# A nanobody against a HigA family antidote protein

The target is an addiction module antidote protein of the HigA family, from Bacillota.

Target sequence: MLHRENQTKQYHTSSAADLLKEVMDYYDITQADLAERIGVSQKNISDILNRKRYLTEVLVIRIEKVMGISSKLLLSLDSNYKLQLAEQDSNTTTET

Starting nanobody, numbered sequentially: EVQLVESGGGLVQAGGSLRLSCVASGIILSPLLQAWYRQPPGNERDWVATIFKEQPYYADSVKGRFTVSRDNAKNTLYLQMNSLEPEDTATYYCWDFSDKIWGQGTLVTVSS

Structure prediction before any mutation:
């Protein structure tokens, strides 16, 4: 386990993808099953879970219908995550 | 029979506090994912708060005023509501991911 994980008693898990990943792992929901239920490719789900792309408004609504997880929660997690990334980028660009 | 039973609602003046309880029977609340929702009169059900593992998350409209918690030993989910506003008037429902069922709700009325 990385040293940063030992310090990450954070209020928020990092992103919507992080929450989805943990829920799917706990309840044995496969990427293939979720992809089929919400009408997207398994590659699309994989890209979302690996943070290569963000959930869209349409997809969070479909996830809420299928899984019951609030679409507003998912959007809020990604909004906060994007803000944290922007803050880090702003701080680092002033140095180099 | 699987049931979620909310309680603790009532009439309260603006600025007041209430504590809602949601007791599960027929299932054990998982240590992973539960939430509170509310349905204002004549409106759709709206998300209020989620507890994921031990981490709370809140809608912007309630952040700083509401606190969600879970007591696994009592199989109960709680919502502490402080600094209540008339806009918080709604029927409040608890939700558990495992069975995706809703209770009957508990009515909270906040008078101005």

All structures and binding effects here are model predictions, so experiments might show something different.

## Across the CDR loops

Q: Trial 1 changes the binder's leucine 32 to serine, phenylalanine 52 to tyrosine and lysine 100 to phenylalanine. Leu32 touches the target's Val23, Tyr26 and Tyr27; Phe52 its Leu19, Glu22 and Val23; and Lys100 its Met67, near the like-charged Arg37. What happens?

A: The result is far inferior by the score to the starting design, which remains the baseline. No reliable pose emerges, so the cause is unclear.

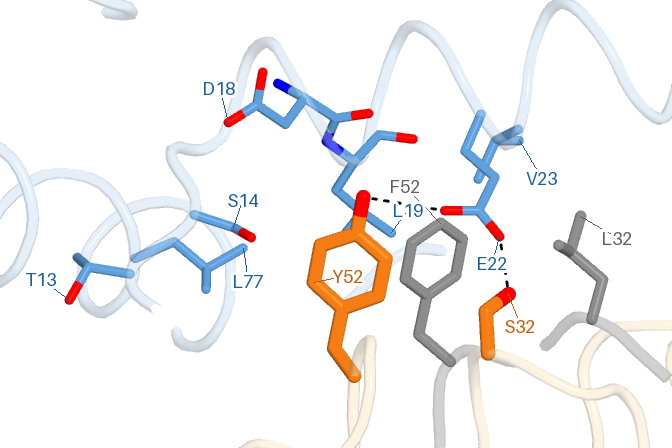
Phenylalanine 52 to tyrosine and leucine 32 to serine (old side chains gray, new orange), with target residues including Leu19, Glu22 and Val23 in blue. Throughout, dashed lines are the polar contacts of just the one model drawn; the text counts only contacts that most of the models share.

Q: Trial 2 changes threonine 50 to isoleucine and tyrosine 57 to isoleucine. Both original residues touch the target's Leu73, and Tyr57 also its Leu77. How does it fare?

A: By the score, it is far inferior. Ile50 keeps Leu73, but Ile57 reaches only Leu77. The binder shifts and its Leu32 leaves the target's Tyr26 and Tyr27, suggesting that shape matters beyond hydrophobicity.

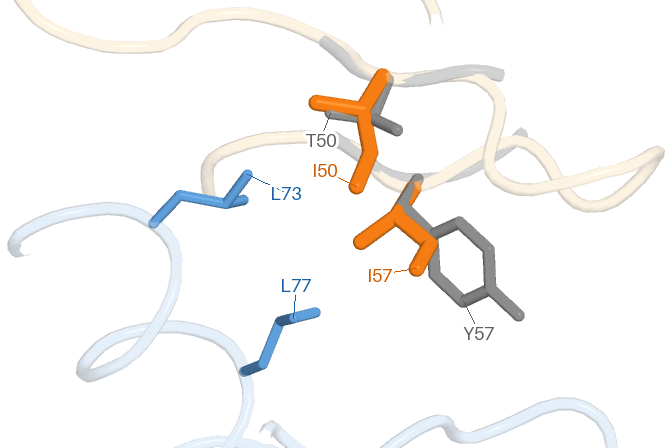
Both isoleucine substitutions near target Leu73 and Leu77, with the old binder overlaid on the new pose.

Q: Trial 3 changes threonine 50 to serine, tryptophan 95 to serine and phenylalanine 97 to aspartate. Thr50 meets the target's Leu73, Trp95 its Gly68, and Phe97 its Val23, Tyr27, Ile29, Met67 and Ile69. What follows?

A: This design is far inferior, and the model cannot place it confidently. Small polar groups probably cover this largely nonpolar surface poorly.

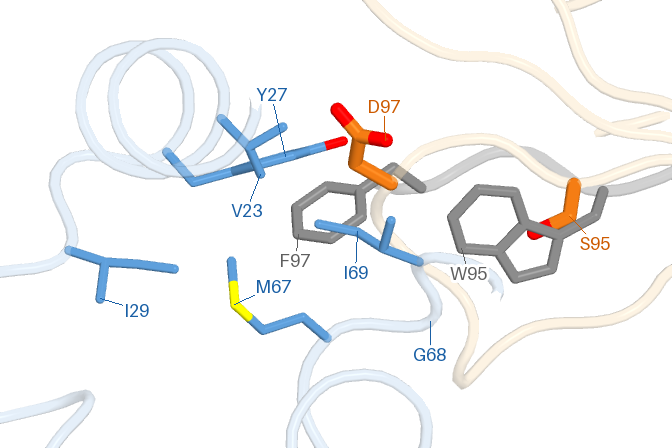
Phenylalanine 97 to aspartate and tryptophan 95 to serine, near target Tyr27, Met67 and Gly68.

Q: Trial 4 changes leucine 32 to phenylalanine, leucine 33 to methionine and tryptophan 95 to phenylalanine. The originals touch the target's Val23, Tyr26 and Tyr27, its Ile69, and its Gly68, respectively. What is the effect?

A: The score rates it far inferior. In a shifted pose, Phe32 keeps only Tyr26, Met33 grazes Val23 and Ile69, and Phe95 makes no lasting contact. The fit appears looser.

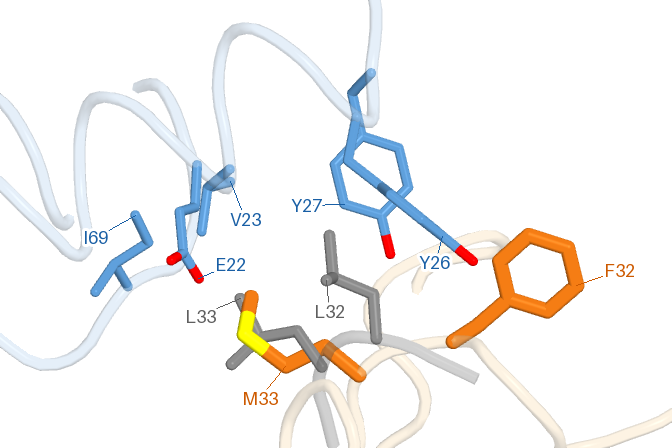
Leucine 32 to phenylalanine and leucine 33 to methionine, near target Val23, Tyr26 and Ile69.

Q: Trial 5 changes leucine 33 to phenylalanine, phenylalanine 52 to aspartate and serine 98 to methionine. Leu33 rests on the target's Ile69, Phe52 covers its Leu19, Glu22 and Val23, and Ser98 brushes its Tyr27. What results?

A: It is far inferior, with no dependable pose. Repulsion between Asp52 and the target's Glu22 may contribute.

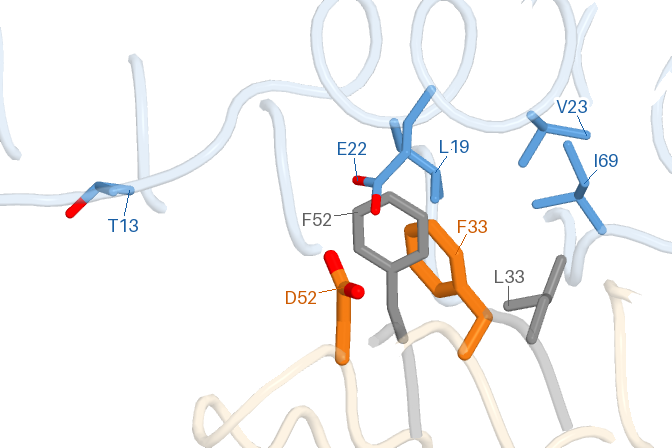
Phenylalanine 52 to aspartate and leucine 33 to phenylalanine, near target Glu22, Val23 and Ile69.

## CDR3 beside the target's Tyr27

Q: Trial 6 changes only phenylalanine 97 to arginine. The ring contacts the target's Val23, Tyr27, Ile29, Met67 and Ile69. How does the score respond?

A: The variant is far inferior. Arg97 lies against Tyr27 and Met67 and hydrogen-bonds to the Met67 backbone, but loses the other contacts, and the binder's Lys100 leaves Met67. With these neighbours, the bond apparently cannot repay the lost packing.

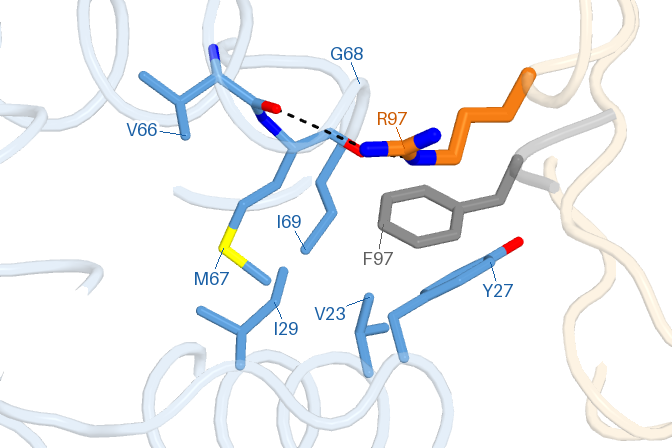
Phenylalanine 97 to arginine, among target Val23, Tyr27, Met67 and Ile69.

Q: Trial 7 changes serine 98 to leucine, where the serine only skims the target's Tyr27. What happens?

A: It is inferior by the score. Leu98 settles against Tyr27, but the binder's Lys100 loses the target's Met67, so the added bulk may disturb the loop.

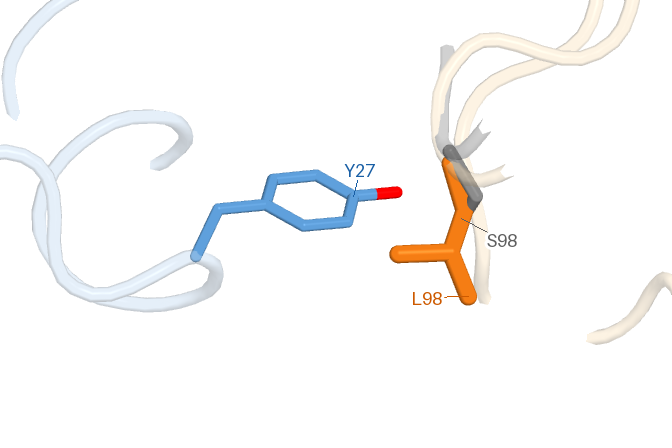
Serine 98 to leucine, beside target Tyr27.

## CDR1 and CDR2 along the target's helices

Q: Trial 8 changes leucine 32 to isoleucine and threonine 50 to isoleucine. Leu32 touches the target's Val23, Tyr26 and Tyr27, and Thr50 its Leu73. How does this compare?

A: It is far inferior to the baseline. Ile32 retains only Tyr26, while Ile50 keeps Leu73. The binder's Tyr57 trades Leu73 for a hydrogen bond to the target's Ser14, and its Trp47 leaves the target's Lys72. Ile50 may crowd these neighbours.

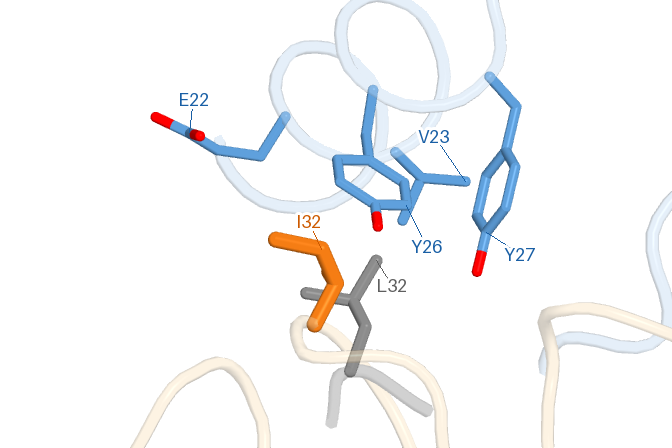
Leucine 32 to isoleucine, near target Val23, Tyr26 and Tyr27.

Q: Trial 9 changes proline 31 to lysine. The proline leans on the target's Tyr26. What follows?

A: Superior by the score, this design becomes the baseline. Lys31 hardly reaches Tyr26, so the contacts do not explain the gain.

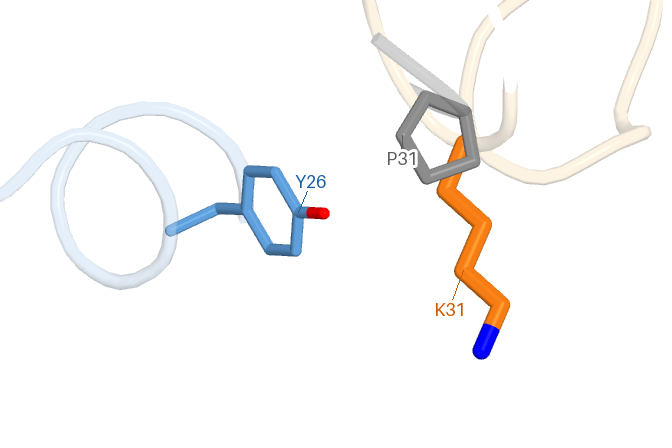
Proline 31 to lysine, beside target Tyr26.

Q: Trial 10 changes leucine 32 to alanine and glutamine 55 to arginine. Leu32 now touches the target's Tyr26 and Tyr27, while Gln55 has no stable partner. What results?

A: The pair is superior and carries forward. The binder's Ala32 and Lys31 both meet Tyr26, though its Ser98 loses a hydrogen bond to Tyr27. Arg55 takes over from the binder's Lys53 in a salt bridge to the target's Glu22. Arginine may reach that acid better, but neither substitution is tested alone.

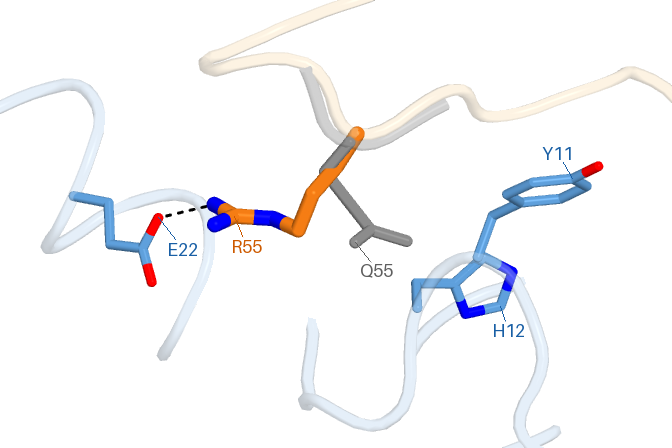
Glutamine 55 to arginine, near target Tyr11, His12 and Glu22.

Q: Trial 11 changes arginine 55 to alanine and proline 56 to glycine. Arg55 pairs with the target's Glu22, and Pro56 makes no lasting contact. How does it fare?

A: By the score, it is inferior. Ala55 merely brushes the target's Gln10, and Gly56 finds no partner. The lost salt bridge or a floppier loop could be responsible.

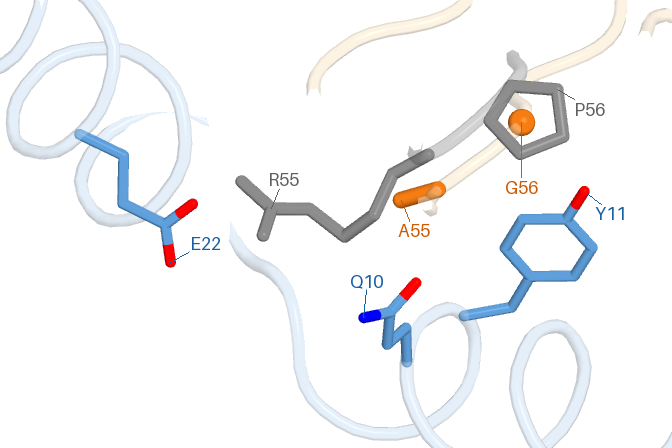
Arginine 55 to alanine and proline 56 to glycine, near target Gln10, Tyr11 and Glu22.

Q: Trial 12 changes alanine 32 to lysine and threonine 50 to phenylalanine. The originals touch the target's Tyr26 and Leu73, respectively. What happens?

A: This variant is inferior. Lys32 keeps Tyr26 and Phe50 spreads over the target's Ile69, Ser70 and Leu73, but the binder's Phe52 loses the target's Leu19. Extra bulk may displace existing packing.

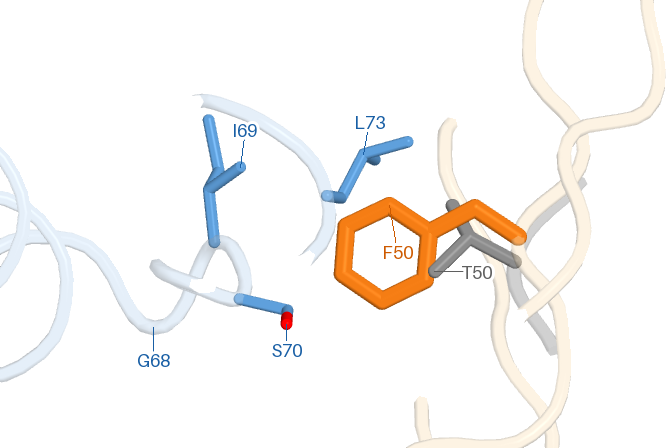
Threonine 50 to phenylalanine, near target Ile69, Ser70 and Leu73.

## CDR3 at the target's Met67, and the neighbouring loops

Q: Trial 13 changes lysine 31 to leucine and phenylalanine 97 to valine. Lys31 meets the target's Tyr26, and Phe97 its Val23, Tyr27, Ile29, Met67 and Ile69. What is the effect?

A: The score marks it far inferior. Leu31 keeps Tyr26, but Val97 touches only the target's Tyr27 and Gly68, and the binder's Lys100 leaves Met67. Valine is probably too short for this site.

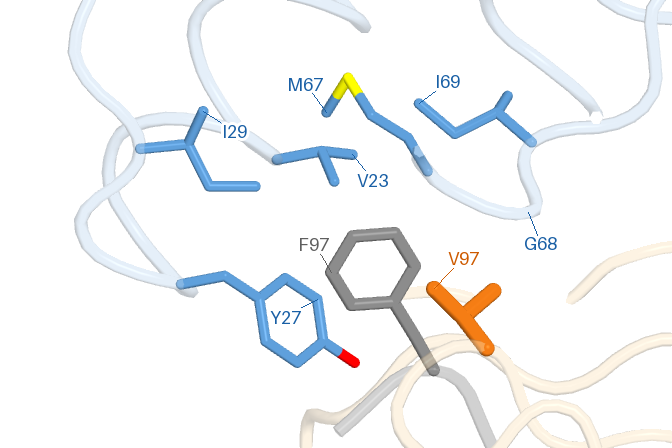
Phenylalanine 97 to valine, near target Tyr27, Met67 and Gly68.

Q: Trial 14 changes phenylalanine 97 to arginine, aspartate 99 to asparagine and lysine 100 to tryptophan. Phe97 occupies the same target patch, Asp99 has no steady partner, and Lys100 touches the target's Met67. What follows?

A: The combination is superior by the score and becomes the baseline. Arg97 contacts Tyr27 and Met67 and bonds to the Met67 backbone, as in trial 6. Asn99 stays free, Trp100 covers the target's Lys65, Val66, Met67 and Gly68, and the binder's Ser98 regains its bond to Tyr27. The broad indole may offset the lost phenylalanine and replace a charge near Arg97, though no trial isolates it.

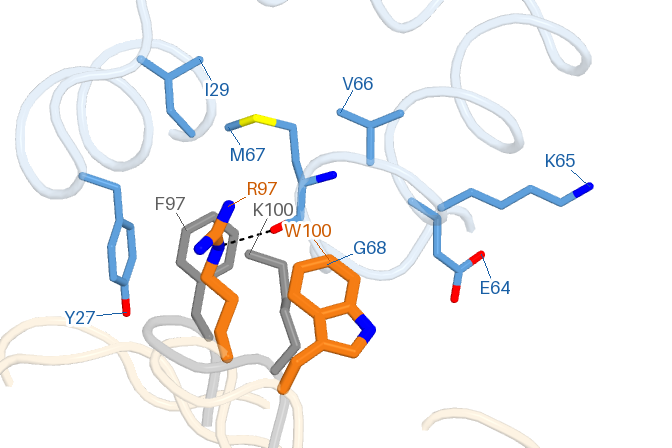
Phenylalanine 97 to arginine and lysine 100 to tryptophan, near target Tyr27 and Lys65 through Gly68.

Q: Trial 15 changes serine 30 to arginine and tyrosine 57 to histidine. Ser30 grazes the target's Tyr26, and Tyr57 touches its Leu19, Leu73 and Leu77. How does this compare?

A: The two designs are about level, so the baseline stays. Arg30 also grazes Tyr26, and His57 keeps only Leu73, suggesting that the other contacts are dispensable here.

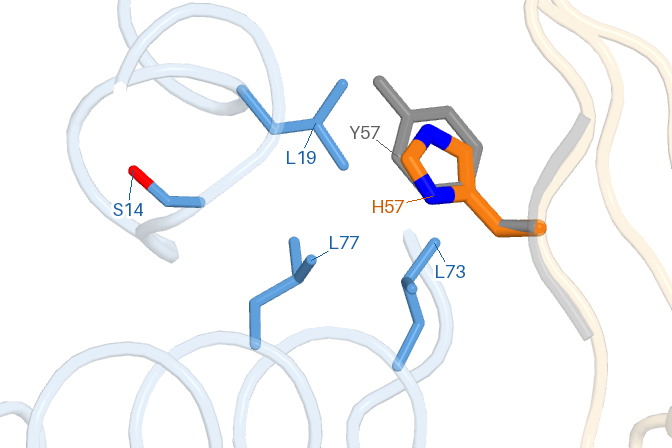
Tyrosine 57 to histidine, near target Leu19, Leu73 and Leu77.

Q: Trial 16 changes leucine 33 to aspartate and tryptophan 100 to proline. The Leu33 backbone hydrogen-bonds to the target's Tyr27, and Trp100 spans its Lys65 through Gly68. What results?

A: It is far inferior by the score. Asp33 keeps the backbone bond and adds another to Tyr27, but Pro100 makes no stable contact and the binder's Arg97 stops packing against Met67. Lost CDR3 packing probably outweighs the added bond.

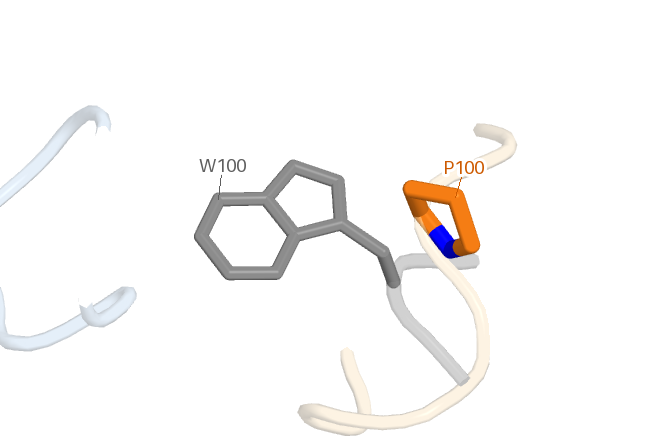
Tryptophan 100 to proline, with the old binder overlaid on the new pose and no target residue near enough to draw.

## The whole interface

The best design, from trial 14, carries Lys31, Ala32, Arg55, Arg97, Asn99 and Trp100. It is far superior to the start by the score, and its interface is confidently predicted.

Final sequence: EVQLVESGGGLVQAGGSLRLSCVASGIILSKALQAWYRQPPGNERDWVATIFKERPYYADSVKGRFTVSRDNAKNTLYLQMNSLEPEDTATYYCWDRSNWIWGQGTLVTVSS

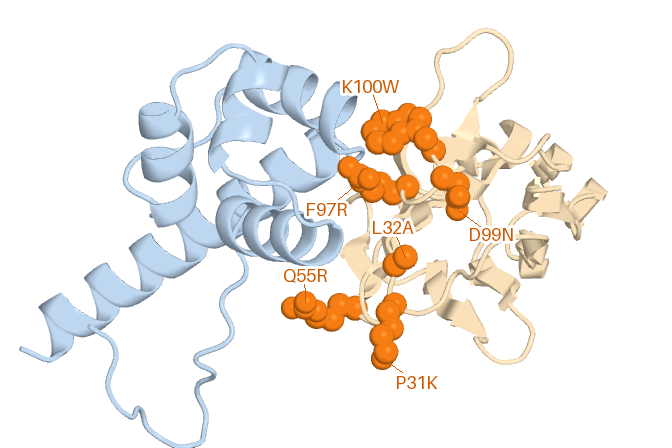
The final complex, with the target pale blue, the binder pale orange and side chains that differ from the start as orange spheres.

The predictions favor broad CDR3 coverage of the target's Tyr27 and Met67 region, with either Phe97 or, in the best design, Arg97 accompanied by Trp100. The binder's Trp95 rests on the target's Gly68, while its Ser98 and Leu33 backbone hydrogen-bond to Tyr27.

Along the helices, they favor Lys31 and a small Ala32 beside the target's Tyr26, an aromatic Phe52 over its Val23, and a positive Arg55 facing its Glu22. A compact Thr50 and a ring at 57 meet the target's Leu73. Framework Trp47 also covers Leu73, and Asp46 pairs with the target's Lys72, though neither is varied.

The predictions argue against leucine at 98, and against arginine at 97 as a lone substitution. With less certainty, because these come in combinations, they also disfavor bulkier residues at 50, aspartate at 33 or 52, and small side chains at 95, 97 or 100.